# Swaps in a nanobody against a bacterial DUF3850 domain-containing protein

The target was a bacterial DUF3850 domain-containing protein, possibly just one domain of it.

Target sequence: MARHELKILPQYFDAQLSGAKPFEVRCFDRDYQVGDEILLREIHPPYNVARPGAYTGRTILLIITYLLSGHDFEGIATGYVVLGTKFIAEAVSPNETKN

Starting nanobody, numbered sequentially along the chain: EVQLVESGGGVVQPGGSLRLSCAASGSTFSVILSAWYRQAPGKQRELVALILSNGRTISADSVKGRFTISRVNAKDTVYLQMNSLRPEDTALYYCYMMFARGRGSRDYWGQGTLVTVSS

Computed backbone of the complex, before any changes:
Amino acid sequence: MARHELKILPQYFDAQLSGAKPFEVRCFDRDYQVGDEILLREIHPPYNVARPGAYTGRTILLIITYLLSGHDFEGIATGYVVLGTKFIAEAVSPNETKN
Amino acid sequence: EVQLVESGGGVVQPGGSLRLSCAASGSTFSVILSAWYRQAPGKQRELVALILSNGRTISADSVKGRFTISRVNAKDTVYLQMNSLRPEDTALYYCYMMFARGRGSRDYWGQGTLVTVSS
Repeated sequence: MARHELKILPQYFDAQLSGAKPFEVRCFDRDYQVGDEILLREIHPPYNVARPGAYTGRTILLIITYLLSGHDFEGIATGYVVLGTKFIAEAVSPNETKN
Repeated sequence: EVQLVESGGGVVQPGGSLRLSCAASGSTFSVILSAWYRQAPGKQRELVALILSNGRTISADSVKGRFTISRVNAKDTVYLQMNSLRPEDTALYYCYMMFARGRGSRDYWGQGTLVTVSS
């Protein structure tokens, strides 16, 4: 079991957290396997005036439940993978302001 | 076909302890994660504790410090040690396991074991 750290923008972070987006579409640039952990680390969008691209401190831990790659499916671009995911936990850093 | 069999439920007084067991049979696949869920009458099923294949555990806030999930990998068996039981812990407790299967996974549920905390 490996852990993959990935950046994510706030709207997609919220969609994962809510369960509306139980998947990730990523470049297949590493050896993803079913059962691997994904740590999604939220970043501020590049247009944020105070902290563009910086980590917000929010994270989600996921487990990969399915792999669907462009090598196996014509409708997915070569070099990309769709990762089915299961939500495990959310963590909030001390630096994040809740409001 | 994988079958999960729970045991260890029963009636216990407040402050008491129980140990739930869940054994998987018929499996030829690796376990990705194991968990205990519970459902009280009129409520939604909720996660109690889970354990990942690397040994990482996560527990609901309501049971932290009181319940401990553990597993024996060689026997595909998961345990829930429940200490300092309270009446609000009364529920049907379900074993859950997720197995790796090719490019995907398959999850299984037990039928449940009843825990009643009452004087």

All structures and binding changes described here were computed predictions rather than experimental observations.

## Trial 1: I32K/N54K/S105T

These swaps touched all three CDRs of the starting design, the first baseline. In CDR1, I32 lay against target G35. In CDR2, N54 packed against target M1 and hydrogen-bonded to E37. In CDR3, S105 rested on target T65 and bonded to its backbone, with one link running main chain to main chain.

When modeled, the variant appeared to impair binding severely. It found no reliable docking position, so the contacts could not explain the loss or single out a swap.

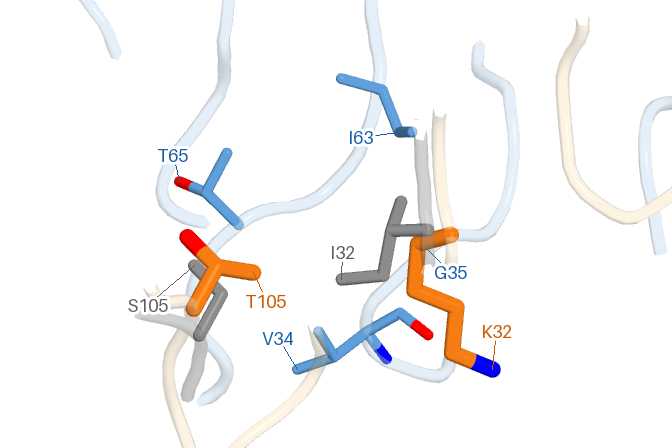
I32K and S105T near target V34, G35, I63 and T65, with old side chains in gray, new ones in orange and target residues in blue. These views use one predicted model apiece and draw its polar contacts as dashes; the text follows the consensus of the predictions, so the two can differ.

## Trial 2: N54S

Here CDR2's N54, which touched target M1 and E37, was shortened to serine.

The swap produced tighter predicted binding and became the baseline. Serine kept the hydrogen bond to E37 and let go of M1. Binder L52 gained packing on target I88, while binder R103 stopped packing on target D72 but kept their salt bridge. A small hydroxyl could probably satisfy the carboxylate while letting the loop settle more comfortably.

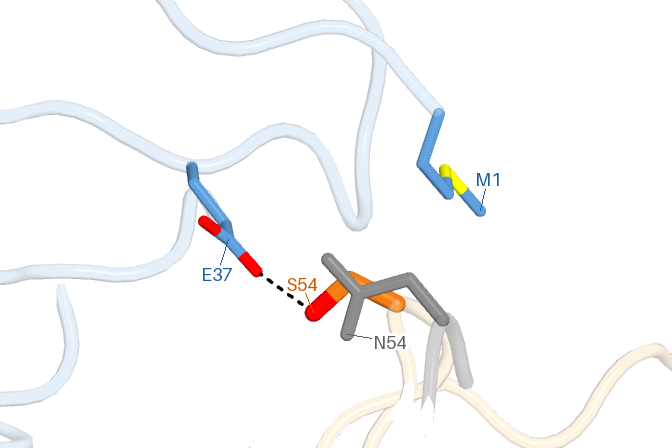
N54S beside target M1 and E37.

## Trial 3: G104N/S105Y

Both swaps lay in CDR3, where G104 only grazed target V34, T65 and Y66, and S105 was hydrogen-bonded to the T65 backbone.

Predicted target engagement fell far below the baseline. N104 made only glancing contact, and Y105 packed on T65 without the hydrogen bonds. The nanobody shifted, and its L33, L52 and M98 lost packing on target K86, I88 and T65, respectively. The added bulk may have pried CDR3 off the target strand.

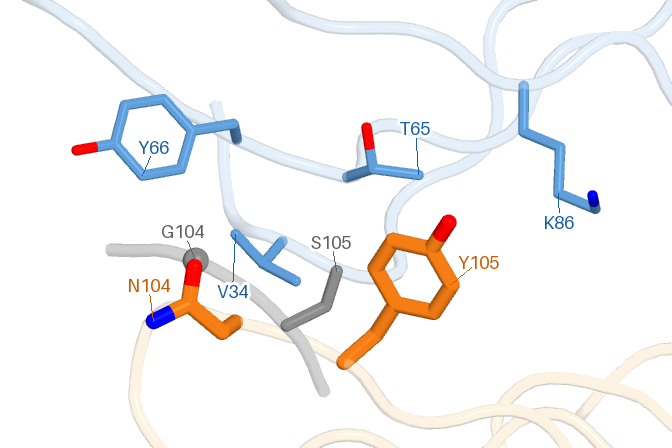
G104N and S105Y with target V34, T65, Y66 and K86.

## Trial 4: L52F/G104L

CDR2's L52 sat against target E37, I63 and I88, while CDR3's G104 skimmed target V34, T65 and Y66.

The computed verdict was strongly detrimental. F52 reached target L61 but left I88, and L104 packed on Y66. Binder Y96 and M98 gained packing on target K86 and I63, but the S54 bond to target E37 disappeared, as did the packing of binder L33 on K86 and I58 on A89. The larger side chains seemed to buy local contact at the expense of the surrounding fit.

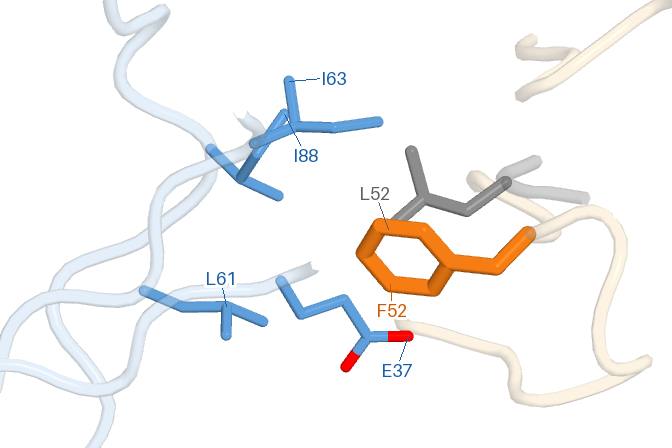
L52F among target E37, L61, I63 and I88.

## Trial 5: R56V/I58V/G104A

In CDR2, R56 formed a salt bridge with target E37 but also lay near the positive charge of target R3, and I58 packed on target A89. CDR3's G104 had only fleeting contacts.

The predicted effect was favorable, and all three swaps joined the baseline. Both valines touched the target only lightly, while A104 packed on target Y66 and binder R103 gained packing on target L67. Relief from charge repulsion may have offset the lost salt bridge, and alanine may have steadied CDR3, but no swap was tested separately.

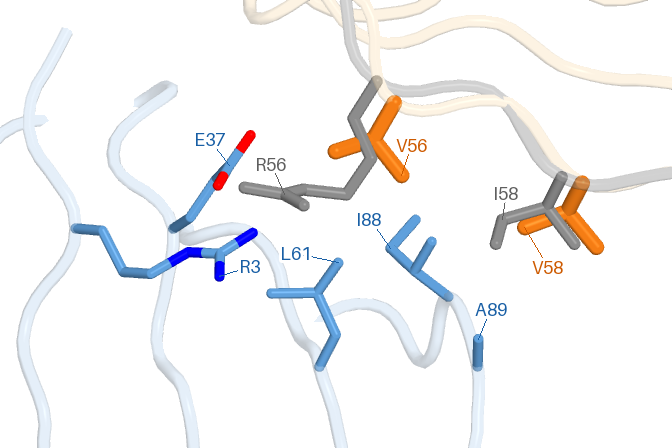
R56V and I58V near target R3, E37, L61, I88 and A89.

## Trial 6: S54Y/R103W/A104Y

Three aromatics went in together. Binder S54 had bonded to target E37, and A104 had packed on target Y66. Binder R103 had a salt bridge to target D72, plus packing and a main-chain hydrogen bond with L67.

In the model, binding appeared greatly impaired. Y54 lay against M1 and E37 without the hydrogen bond. W103 kept the main-chain link and joined Y104 on Y66, but lost the salt bridge and the L67 packing. Ring contacts were probably poor compensation for two specific polar interactions.

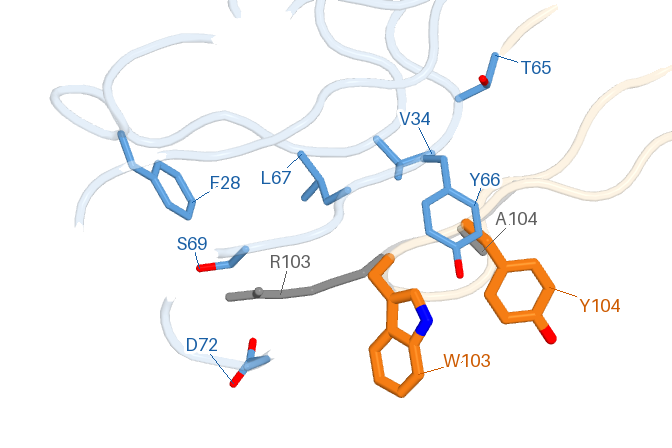
R103W and A104Y with target F28, V34, T65, Y66, L67, S69 and D72.

## Trial 7: S54N

This swap restored the original asparagine in CDR2, where S54 hydrogen-bonded to target E37.

The result was much weaker predicted binding. Asparagine kept the bond and again packed against target M1, so no lost contact explained the drop. As in trial 2, the smaller donor seemed to fit better.

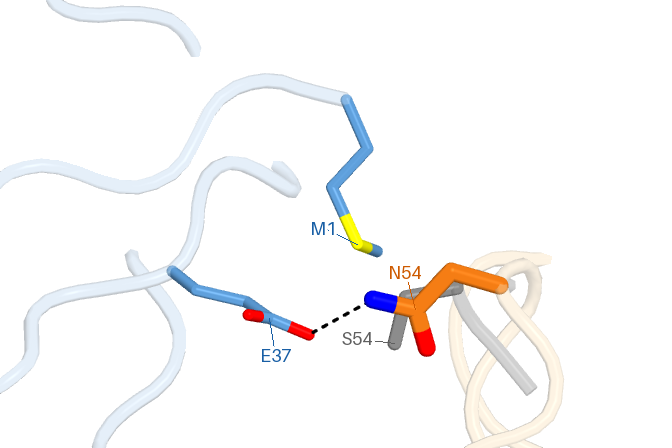
S54N next to target M1 and E37.

## Trial 8: I32Y

CDR1's I32, resting on target G35, was replaced by tyrosine.

Computed engagement was reduced relative to the baseline. The ring touched target V34 and I63 as well as G35, so more contact did not help. Glycine leaves the target backbone exposed, and a compact aliphatic side chain may have suited that surface better than a rigid ring with a polar tip.

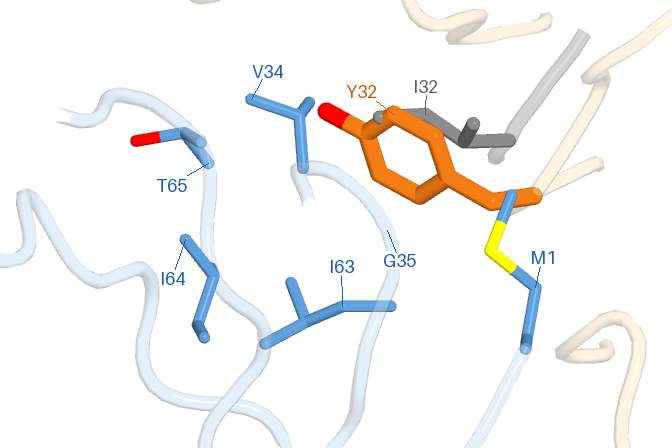
I32Y with target M1, V34, G35, I63, I64 and T65.

## Trial 9: A100G/R103P

In CDR3, A100 just brushed target V34, while R103 held target L67 through packing and a main-chain bond, and D72 through a salt bridge.

The model judged the pair detrimental. G100 still brushed V34. P103 kept the main-chain bond but lost the packing and the charge pair. Losing arginine's side chain was the likelier cause, although glycine and proline could also have changed the loop's flexibility.

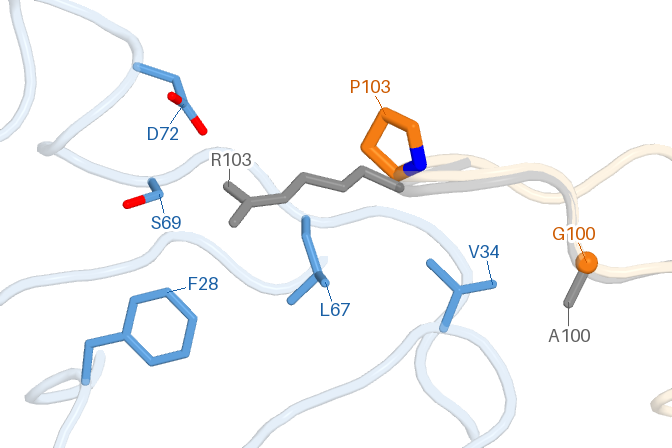
A100G and R103P near target F28, V34, L67, S69 and D72.

## Trial 10: I32Q/R103Y

These swaps replaced CDR1's I32, on target G35, and CDR3's R103, which engaged target L67 and D72.

Their predicted effect on binding was unfavorable. Q32 still lay on G35, and Y103 preserved both L67 interactions. However, the salt bridge vanished, and binder S105 lost one hydrogen bond to the target T65 backbone. This again suggested that the positive charge mattered, though glutamine may have shared the blame.

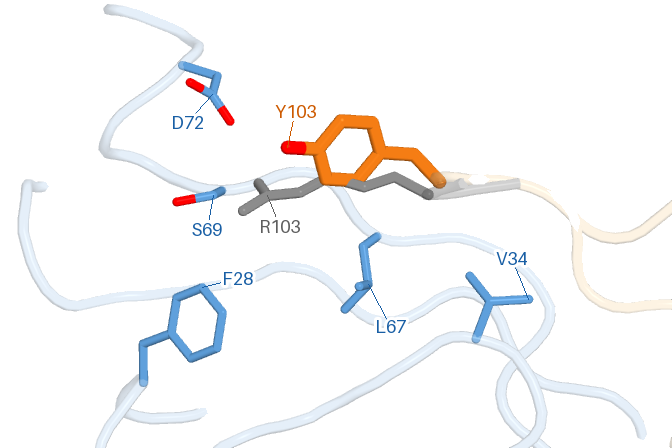
R103Y with target F28, V34, L67, S69 and D72.

## Trial 11: I32W/S54N/A104Y

Each CDR received a larger side chain. Binder I32 had packed on target G35, S54 had bonded to target E37, and A104 had packed on target Y66.

The modeled variant appeared to bind far more weakly, and its placement was too uncertain to read contacts from. S54N alone had already hurt this baseline, so the cost of the aromatics was unclear.

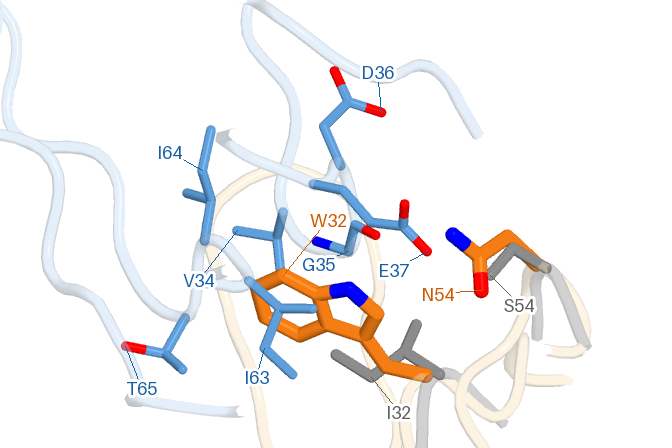
I32W and S54N laid onto the earlier design's pose, with target V34, G35, D36, E37, I63, I64 and T65.

## Trial 12: M98I/D107E

In CDR3, M98 packed on target T65 and K86, while D107 had no lasting contact with the target.

The pair produced tighter predicted binding, and both swaps were carried forward. I98 kept only the K86 contact, and E107 likewise made no steady contact, so the gain had no obvious explanation. The stiffer, β-branched isoleucine might have helped organize CDR3, but an indirect effect of glutamate could not be excluded.

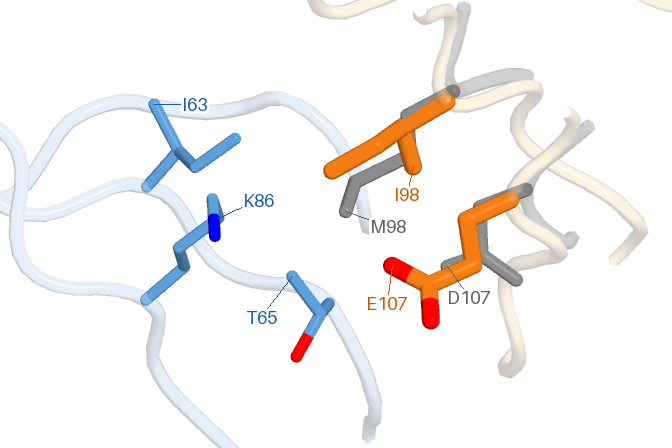
M98I and D107E with target I63, T65 and K86.

## Trial 13: T57S/G102N

CDR2's T57 grazed target T97, K98 and N99 at the C-terminus, and CDR3's G102 grazed target V34.

Predicted engagement was comparable to the baseline, which stayed unchanged. S57 lost its faint contacts, and N102 touched V34 as lightly as glycine had. Both positions were probably peripheral enough to tolerate modest changes.

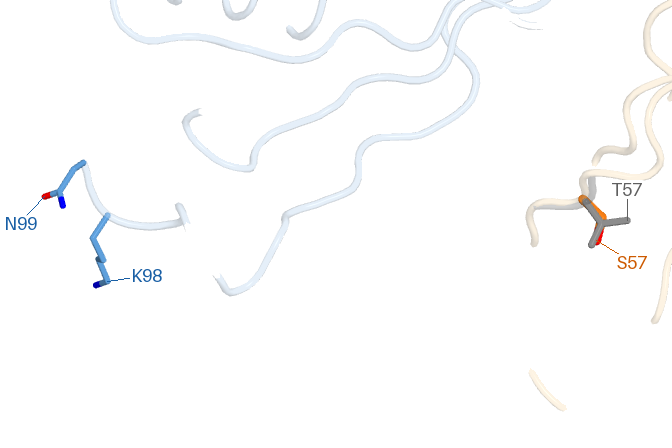
T57S near target K98 and N99.

## Trial 14: S54N

Asparagine again replaced binder S54, the hydrogen-bond partner of target E37, now with I98 and E107 present.

The computed verdict was detrimental, though less severe than in trial 7. N54 bonded to E37 and packed on target M1, and binder Y96 gained packing on target K86. Serine had now beaten asparagine in three backgrounds, suggesting that the preference was local.

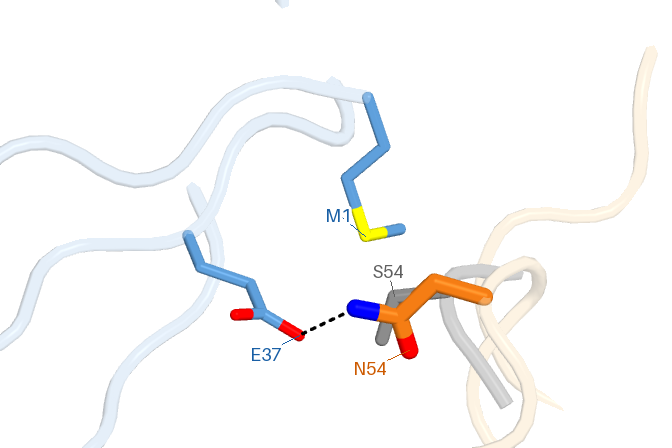
S54N alongside target M1 and E37.

## Trial 15: A100W

CDR3's A100, in only faint contact with target V34, became tryptophan.

The predicted effect was unfavorable. The indole did pack on V34, and no contact was lost to account for the decline. One valine may have offered too little surface to repay accommodating so large a ring.

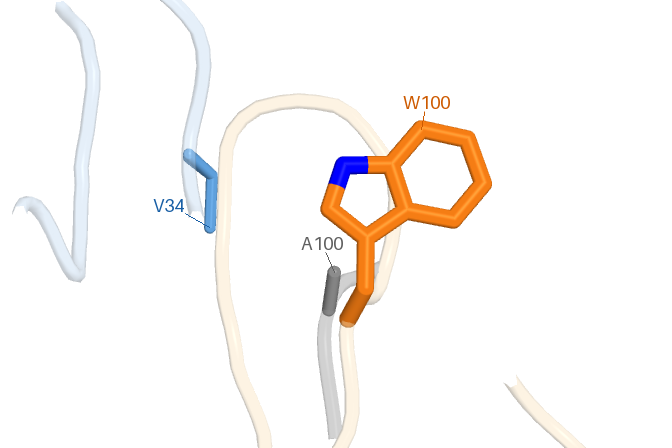
A100W beside target V34.

## Trial 16: I32Q/T57Y

In this baseline, CDR1's I32 packed on target I63 as well as G35, while CDR2's T57 skimmed target T97, K98 and N99.

Modeling suggested severely impaired binding, and gave no dependable arrangement of the complex. A polar amide may have suited the nonpolar patch poorly, or tyrosine may have crowded the target's tail, but the two effects could not be separated.

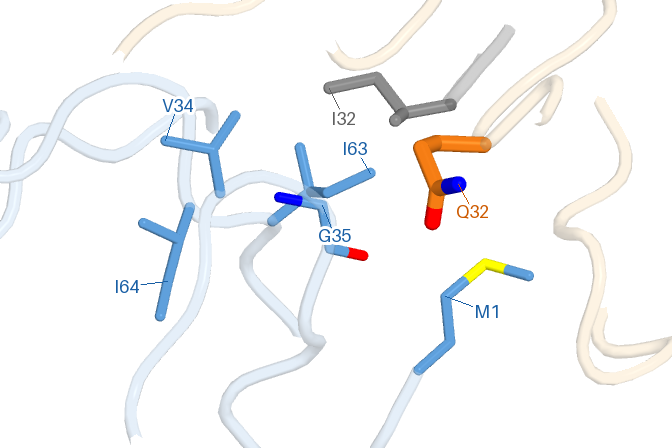
I32Q near target M1, V34, G35, I63 and I64.

## Trial 17: L52I/V58I/I98Y

In CDR2, L52 packed on target E37, I63 and I88, and V58 lightly touched target I88 and A89. CDR3's I98 lay against target K86.

These swaps produced far weaker predicted binding, with no trustworthy docked structure. Altered branching at 52 or a bulky ring at 98 could have spoiled the fit, but there were no contacts to confirm either idea.

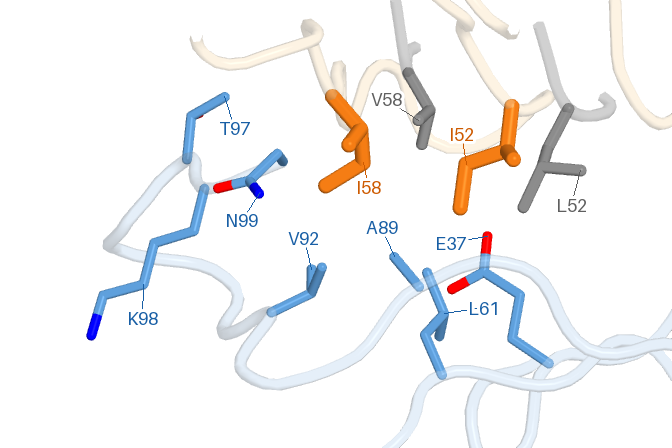
L52I and V58I with target E37, L61, A89, V92, T97, K98 and N99.

## The resulting design

The best design came from trial 12 and carried N54S/R56V/I58V/M98I/G104A/D107E. It was predicted to bind far better than the start, with a confidently modeled interface.

Final sequence: EVQLVESGGGVVQPGGSLRLSCAASGSTFSVILSAWYRQAPGKQRELVALILSSGVTVSADSVKGRFTISRVNAKDTVYLQMNSLRPEDTALYYCYMIFARGRASREYWGQGTLVTVSS

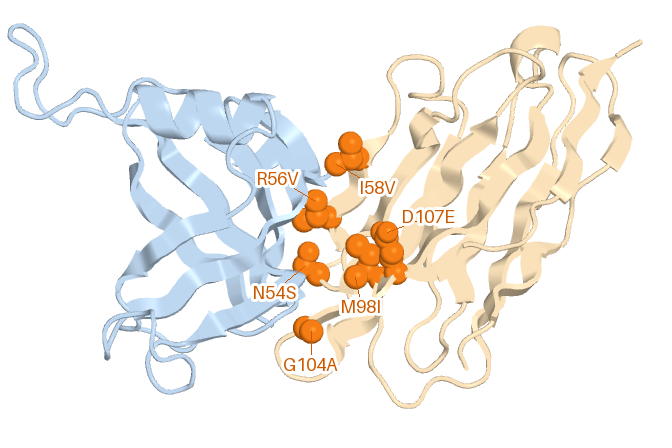
The whole final complex, with the target in pale blue, the binder in pale orange and side chains that differ from the start as orange spheres.

## What this target wants from a binder

The predictions favored medium-sized aliphatic side chains across the target's strands: binder I32 on target G35 and I63, L33 on I63 and K86, L50 on I88, L52 on E37, I63 and I88, and I98 on K86. The best-supported preference was for a small hydrogen-bond donor, serine, at binder position 54 facing target E37. Nearby, the best design had neutral V56, packing on target T97, in place of an arginine close to target R3, although that swap was never isolated.

In CDR3, the predictions favored main-chain hydrogen bonds from binder positions 103 and 105 to target L67 and T65. The preferred side chains were arginine at 103 to pair with target D72, alanine at 104 against target Y66, and serine at 105, though these were judged only from combined swaps.

The main thing to avoid was bulk added for the sake of contact. Every variant that introduced an aromatic ring was predicted to bind more weakly, including the single swaps at binder positions 32 and 100. So was every variant that gave up the D72 salt bridge or enlarged S54.